A nanobody against a viral PadR domain

The starting design is a nanobody of 121 residues for which the model finds no convincing position on its target, the N-terminal domain-containing protein of a viral PadR transcription regulator. Every structure and every effect on binding here comes from a structure prediction model's assessment of the interface, not from measurement.

Target sequence: MRLIPQDWRELSALERDVLVGFAAHDEPTTTYQIYTEVNPEKDPNSVYKPARKLKEKGYLEQVAEGDENYEGDPVQITDKGRDLVKQAVVDPALKVK

Starting nanobody: QVQLVESGGGLVQAGGSLRLSCAASGYISSGWIMGWFRQAPGKEREGVAAMLLGGRLSLYADSVKGRFTISRDKGKNTVYLQMDSLKPEDTATYYCAAYRFTDGTFQDFHWGQGTQVTVSS

Backbone model:
């Protein structure tokens, strides 16, 4: 059984969903793209704040081409973010009846 | 709707190798996980290896770490499980699955038909 990291427990449910969404991409993508994949509600503002908090914590990073204020710019998961997801979320030892 | 087709199971001597394949058809978004589960008679189905589609994040059960490798074809929804140094306790029906993590839980499991792997001593 794997222990759930403290850093994972401190994330909101939506922050966790957004981080896993970015972890699924092997190229930078936008917060809007993640919104369309993660949040069944059609309000993109529900994802921008979680994505910003994940960047502040070092789990995401912006790959800008010079427009630092445009939240549609490409974003990617960092190694720190991938490691947290690996420790907390992707668990092949999951039992299924 | 997602359809999963496994292949590559069989009978092999202990210490041998097998490679399982799972081809997925239908739409699978980037938030989905593809992975391998196994079930031996009288046991619960358990995860073996998992990979997030589109990403390079993979994880293994401790019992197979270092012996099994999950991989994918870029541009295709096909994942593989390379099984090396096989042991009799690896004998099971192996299932490909597609599922996702949302709302804090693993959900929306789609299963293949299963392929038998038998490892003789």
């Amino acid at each position: 059984m794997r222990l759930i990291p403290q850093d994972w427990r401190e994330l909101s449910a939506l922050e966790r969903d957004v981080l896993v969404g970015f972890a699924a991409h092997d190229e930078p993508t936008t917060t809007y793209q993640i919104y369309t994949e993660v949040n069944p509600e059609k309000d993109p503002n529900s994802v921008y704040k979680p994505a910003r908090k994940l960047k502040e914590k070092g789990y995401l990073e912006q790959v800008a081409e010079g427009d630092e204020n445009y939240e549609g710019d490409p974003v990617q998961i960092t190694d720190k973010g991938r490691d947290l997801v690996k420790q907390a979320v992707v668990d092949p030892a999951l039992k299924v009846k | 709707q997602v359809q999963l087709v496994e292949s590559g199971g069989g009978l092999v001597q202990a210490g041998g190798s097998l490679r399982l394949s799972c081809a997925a058809s239908g739409y699978i978004s980037s938030g989905w996980i593809m992975g391998w589960f196994r079930q031996a008679p009288g046991k619960e189905r358990e995860g073996v290896a998992a990979m997030l589609l589109g990403g390079r994040l993979s994880l293994y059960a401790d019992s197979v770490k270092g012996r099994f490798t999950i991989s994918r074809d870029k541009g295709k929804n096909t994942v593989y499980l390379q099984m090396d140094s096989l042991k009799p306790e690896d004998t099971a029906t192996y299932y490909c699955a597609a599922y996702r993590f949302t709302d804090g839980t693993f959900q929306d499991f789609h299963w293949g038909q299963g392929t038998q792997v038998t490892v003789s001593s």

Residues are numbered sequentially along each chain, not by an antibody scheme. Each trial mutates the nanobody and is compared with the parent sequence, the best design so far. Mutations come in pairs, so their individual effects remain uncertain.

What happens in trial 1, with Gly55Asn in CDR2 and Phe101Tyr in CDR3, neither of which has a known partner yet?

Prediction: The pair is deleterious. Both mutations add polar groups, but the nanobody still finds no reliable position, so no contacts explain the result.

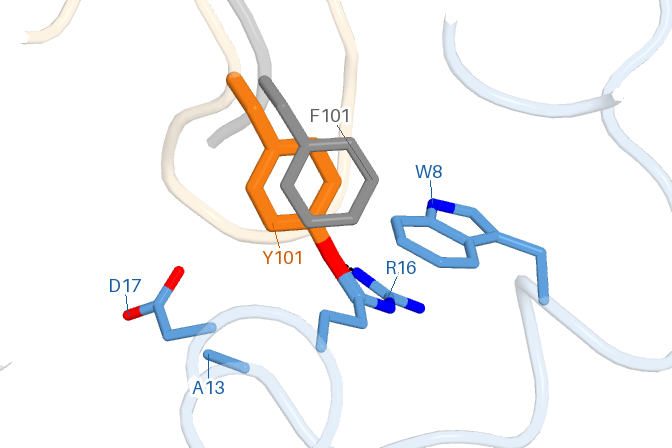
Phe101Tyr near target Trp8, Ala13, Arg16 and Asp17, with the old binder laid onto the new pose; close-ups show old side chains in gray, new ones in orange and target residues in blue. Dashes in these pictures mark polar contacts in a single prediction; only those that persist from model to model count as bonds in the text.

Trial 2 also begins without known contacts. How do Gly55Ser and, in CDR3, Asp103Gly fare?

Prediction: They are beneficial, and both enter the parent sequence. A credible complex appears, with Ser55 against target Ala24 and the Gly103 backbone hydrogen-bonded to target Asp17. Removing a negative charge beside Asp17 may relieve repulsion, though the serine could matter as much.

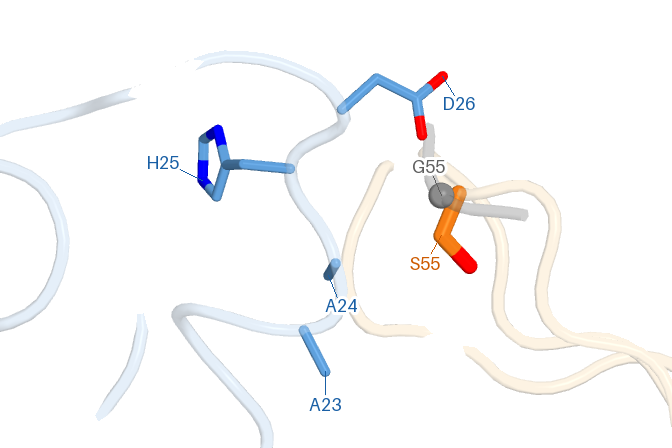
Gly55Ser beside target Ala23, Ala24, His25 and Asp26.

Ile33 in CDR1 has no consistent partner, while the backbone of Gly104 in CDR3 bonds to target Asp17. What follows from Ile33Met and Gly104Pro in trial 3?

Prediction: The effect is strongly deleterious, and the docking becomes uncertain. Proline lacks an amide hydrogen and restricts the backbone, so it plausibly cannot bond as glycine does.

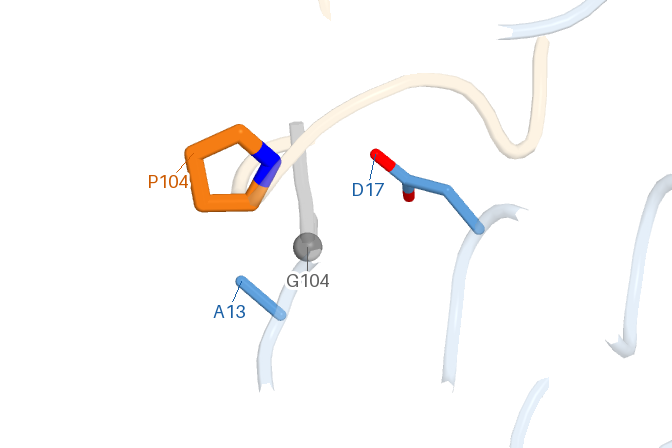
Gly104Pro near target Ala13 and Asp17, with the variant laid onto the earlier pose.

Trial 4 combines Ser55Gly, at the contact with target Ala24, and Gly104His, at the bond to target Asp17. What should we expect?

Prediction: This combination is deleterious, leaving no dependable placement. Losing the serine's contact could be responsible, as could fitting a ring where glycine lies close to the target's helix.

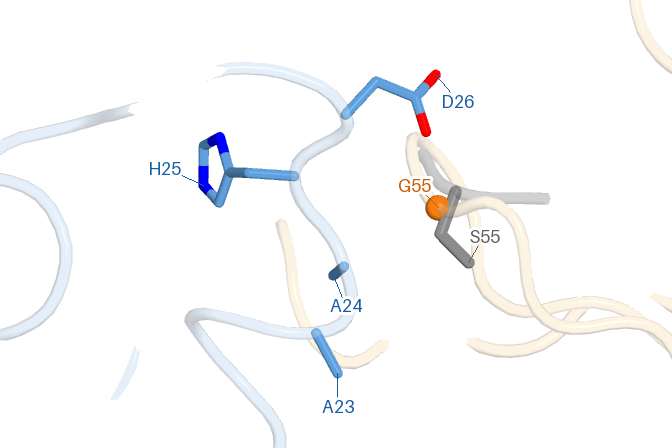
Ser55Gly beside target Ala23, Ala24, His25 and Asp26.

Leu53 in CDR2 only grazes target Ala24, and Phe106 in CDR3 rests on target Val89 and Leu94. What do Leu53Asp and Phe106Trp do in trial 5?

Prediction: They are neutral, and the parent sequence stays. Asp53 still grazes Ala24, and Trp106 keeps Val89 but not Leu94. Nanobody Asp62 gains a salt bridge to target Arg2, while Ser55 leaves Ala24. Gains and losses may cancel, and position 53 seems peripheral enough to accept a charge.

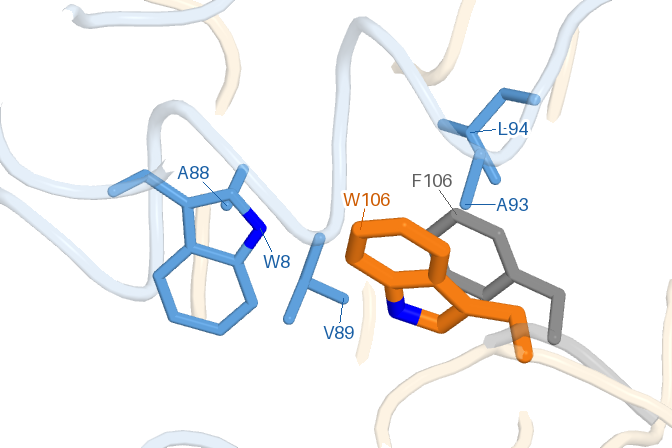
Phe106Trp among target Trp8, Ala88, Val89, Ala93 and Leu94.

In CDR2, Leu52 lies against target Ala23 and Ala24, and Ser58 brushes target Lys86. How does trial 6, Leu52Pro with Ser58Asn, turn out?

Prediction: It is severely deleterious, and the model can no longer place the nanobody with assurance. Leucine's shape probably suits the flat patch offered by the alanines, and proline may also distort the loop.

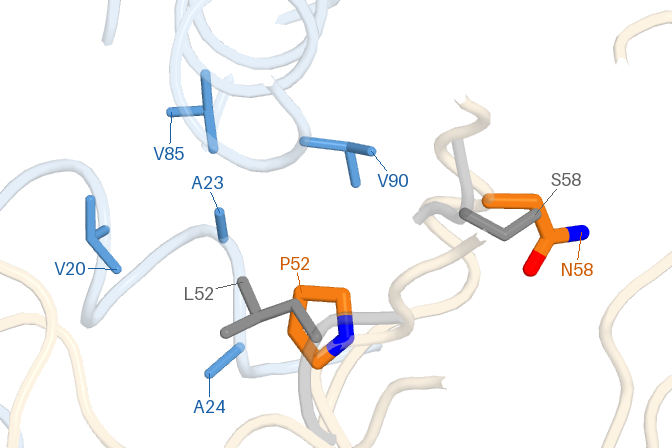
Leu52Pro and Ser58Asn near target Val20, Ala23, Ala24, Val85 and Val90.

Leu57 in CDR2 leans on target Arg82, and the Gly103 backbone bonds to target Asp17. What comes of Leu57Ala and Gly103Asn in trial 7?

Prediction: A deleterious result, with no settled complex. Alanine may be too short to reach the hydrocarbon stretch of the arginine, although the asparagine cannot be cleared of a part.

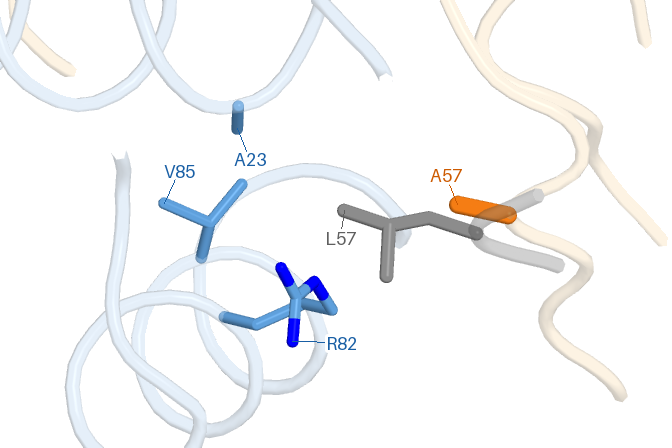
Leu57Ala near target Ala23, Arg82 and Val85, with the variant laid onto the earlier pose.

Ala50 in CDR2 makes no lasting contact, and Phe106 sits on target Val89 and Leu94. Where does trial 8 lead, with Ala50Asn and Phe106Leu?

Prediction: The mutations are strongly beneficial, and both are carried forward. Asn50 hydrogen-bonds to the backbone of target Val90 and packs against Val90 and Pro92, whereas Leu106 only skims target Val89 and Val96. Nanobody Ile33, Tyr99 and Phe109 now reach target Val89, Val96 and Lys97, respectively. The asparagine may anchor the target's C-terminal stretch, while the smaller leucine may let it settle closer.

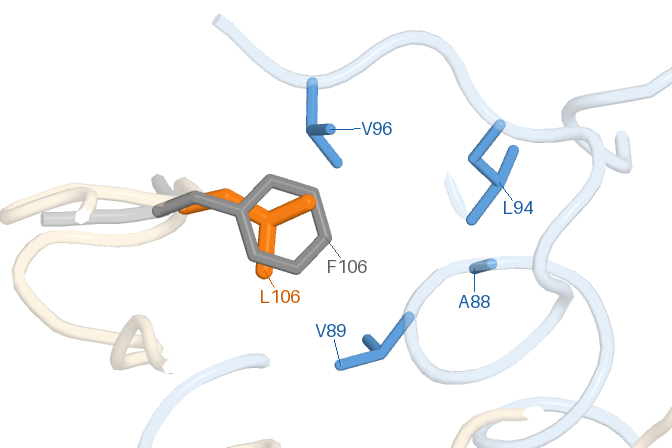
Phe106Leu near target Ala88, Val89, Leu94 and Val96.

Trial 9 makes Asn50Ala, at the bond to target Val90, and Leu53Ile, at the light contact with target Ala24. What is the effect?

Prediction: It is strongly deleterious. Ala50 scarcely reaches Val90, and nanobody framework residue Trp111 loses its hold on target Val96 and Lys97. Ile53 grazes Ala24 as before. Since position 53 also accepted aspartate, the missing asparagine is the likelier cause.

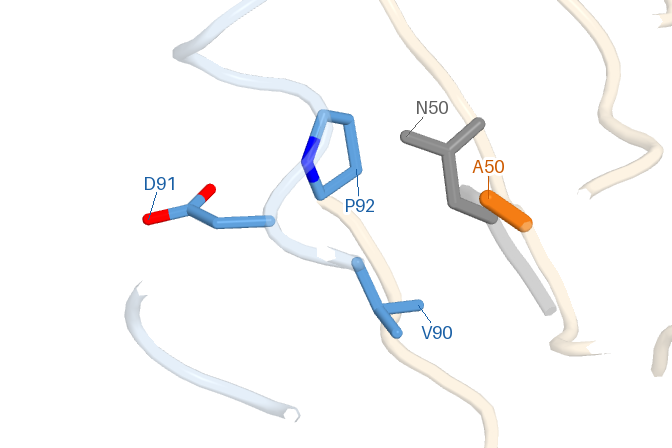
Asn50Ala beside target Val90, Asp91 and Pro92.

Phe101 contacts target Trp8, Arg16, Asp17, Val20 and Val89, and Gly103 bonds to Asp17 through its backbone. How do Phe101Ile and Gly103Tyr compare in trial 10?

Prediction: Together they are beneficial, and both join the parent sequence. Ile101 keeps Trp8, Arg16 and Val20, and Tyr103 preserves the backbone bond. Nanobody Ser55 gains hydrogen bonds to the backbone of target Ala23 and Ala24, and framework Arg45 to that of target Val96, while nanobody Arg56 loses its bond to target Asp26. The gains lie away from the mutations, suggesting that the nanobody seats a little differently.

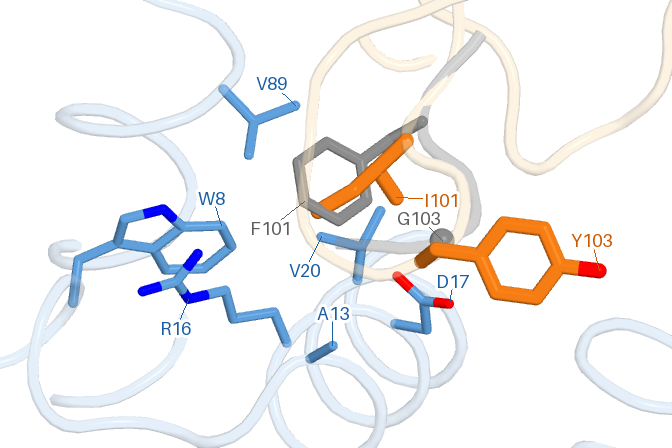
Phe101Ile and Gly103Tyr among target Trp8, Ala13, Arg16, Asp17, Val20 and Val89.

Ser55 now bonds to target Ala23 and Ala24, and Ile101 nestles against target Trp8, Arg16 and Val20. What about Ser55Asp with Ile101Leu, in trial 11?

Prediction: The pair proves strongly deleterious, and the arrangement becomes unreliable. Aspartate would put a negative charge near backbone carbonyls at the end of a target helix, and near target Asp26. Leucine's different branching may contribute.

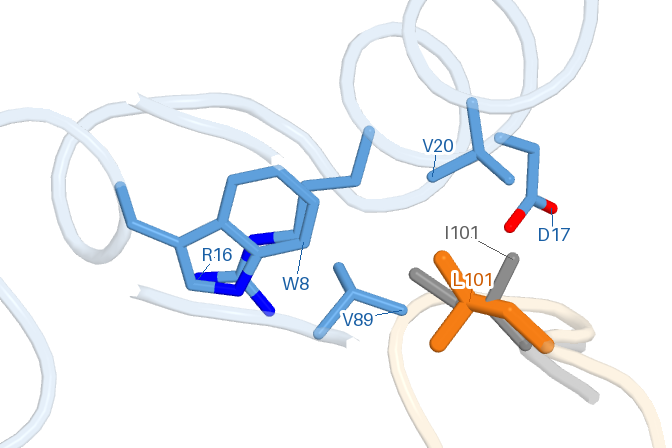
Ile101Leu among target Trp8, Arg16, Asp17, Val20 and Val89.

Trial 12 makes Ile101Ala at that same patch, and Leu106Tyr where leucine rests on target Val89. How does the design respond?

Prediction: The change is heavily deleterious, and the nanobody shifts. Tyr106 packs against target Ile4, Ala88 and Leu94 and bonds to the Ala88 backbone, but Ala101 only brushes target Trp8 and Val89. The hydrogen bonds from nanobody Arg45 and Ser55 disappear. New contacts at one site apparently cannot repay an underfilled patch and a displaced interface.

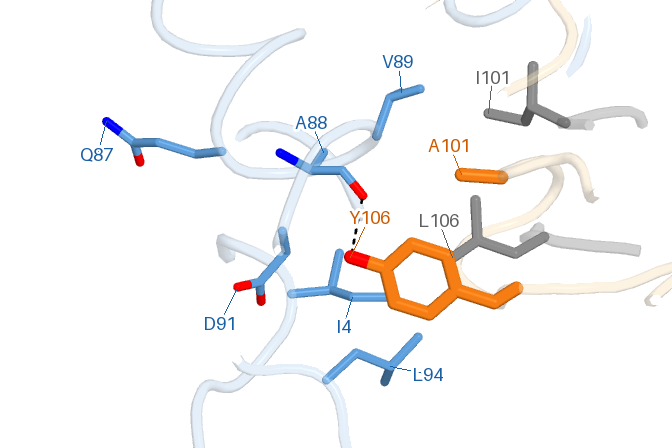
Leu106Tyr and Ile101Ala, with target Ile4, Gln87, Ala88, Val89, Asp91 and Leu94 drawn and the old binder laid onto the new pose.

Ser58 lightly touches target Val90, and Leu106 lies on target Val89. What do Ser58Gly and Leu106Ile bring in trial 13?

Prediction: A large deleterious effect. Neither new residue holds a contact, nanobody Ile101 loses target Trp8 and Arg16, and nanobody Arg45 releases target Val96. Isoleucine's branch next to the backbone may reshape CDR3, or glycine may loosen CDR2.

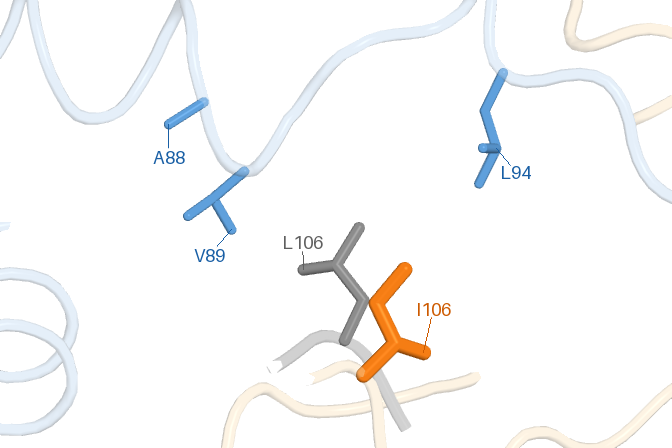
Leu106Ile near target Ala88, Val89 and Leu94.

Tyr99 in CDR3 bonds to the backbone of target Val89 and packs against target Val96, while the Gly104 backbone bonds to target Arg16 and Asp17. What results from Tyr99Ile and Gly104Ile in trial 14?

Prediction: These are strongly deleterious, with no trustworthy docking. Isoleucine cannot supply tyrosine's hydroxyl, and at position 104 it probably crowds a closely fitted backbone.

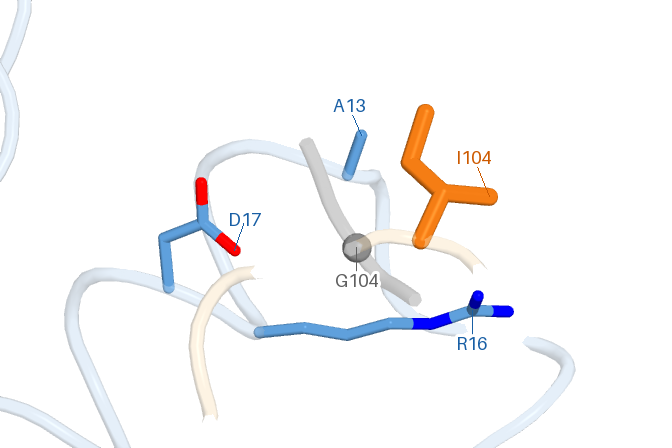
Gly104Ile near target Ala13, Arg16 and Asp17, with the variant laid onto the earlier pose.

Leu52 covers target Ala23 and Ala24, and the Tyr103 backbone bonds to target Asp17. How does trial 15 go, with Leu52Ile and Tyr103Phe?

Prediction: Conservative as they look, the mutations are strongly deleterious and leave the placement unresolved. The tyrosine hydroxyl has no identified partner, so suspicion falls on the shape of residue 52, where proline also accompanied a loss. The contacts do not settle the matter.

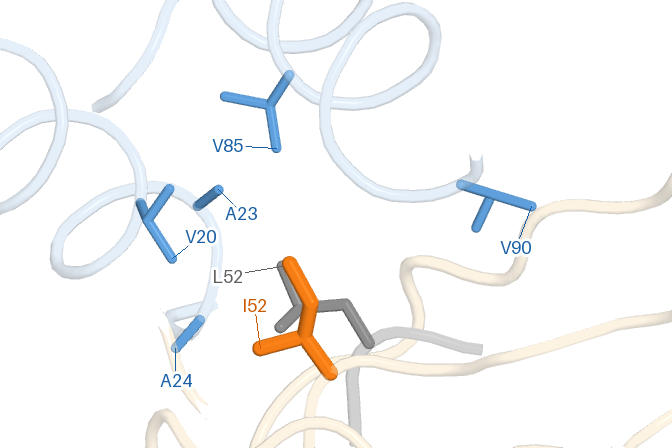
Leu52Ile near target Val20, Ala23, Ala24, Val85 and Val90.

Leu57 lies along target Arg82 and Lys86, and Gly104 bonds to target Arg16 and Asp17. What do Leu57Trp and Gly104Glu do in trial 16?

Prediction: The outcome is sharply deleterious, and no firm pose remains. Tryptophan may be too bulky where alanine seemed too small, and glutamate brings both size and negative charge near Asp17.

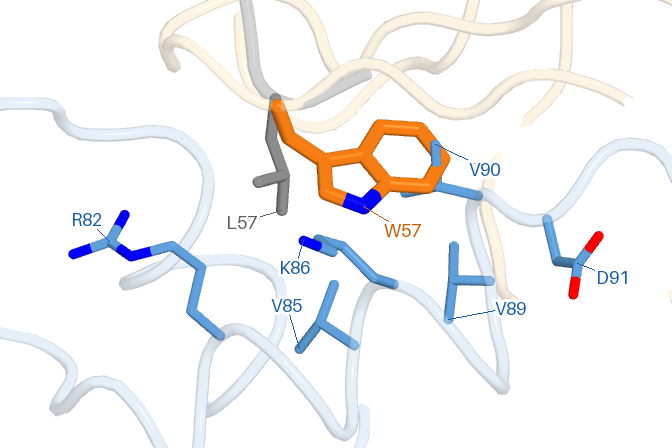
Leu57Trp near target Arg82, Val85, Lys86, Val89, Val90 and Asp91, with the variant laid onto the earlier pose.

The best design overall comes from trial 10 and differs from the start by Ala50Asn, Gly55Ser, Phe101Ile, Asp103Tyr and Phe106Leu. Its interface is modelled with confidence and predicted to be far better than that of the starting design.

Final nanobody: QVQLVESGGGLVQAGGSLRLSCAASGYISSGWIMGWFRQAPGKEREGVANMLLGSRLSLYADSVKGRFTISRDKGKNTVYLQMDSLKPEDTATYYCAAYRITYGTLQDFHWGQGTQVTVSS

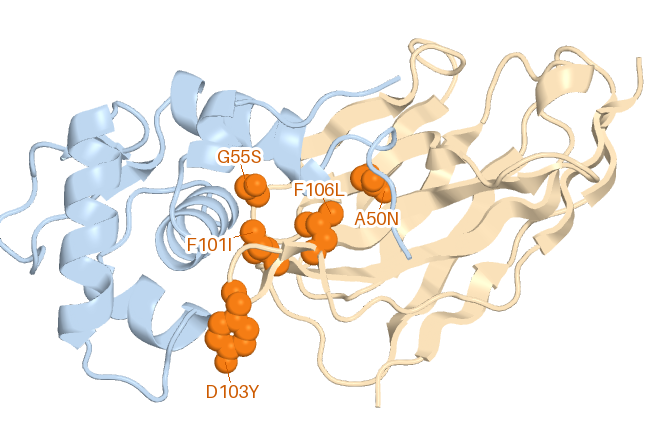
The whole final complex, with the target in pale blue, the binder in pale orange and side chains that differ from the start as orange spheres.

What, then, does this target want? The predictions favor closely fitted hydrophobic side chains, with hydrogen bonds directed largely at its backbone. Around target Trp8, Arg16, Asp17 and Val20, they favor Ile101 for packing, and Tyr103 and Gly104 for backbone bonds. At target Ala23 and Ala24, they favor Leu52 and the small, uncharged Ser55, with Leu57 along target Arg82 and Lys86.

The target's C-terminal stretch carries the rest. Nanobody Asn50 and Tyr99 offer polar groups to the backbone of target Val90 and Val89, Ile33 and Leu106 cover Val89, and Leu59 meets target Lys86, Asp91 and Pro92. Nanobody Phe37, Arg45, Phe109 and Trp111 gather around target Val96 and Lys97, although these were never varied.

With the caution that mutations were always paired, the predictions argue against any side chain at nanobody position 104, a negative charge at 55 or 103, and alanine at 50, 57 or 101. They also discourage treating leucine and isoleucine as interchangeable at 52, 101 and 106.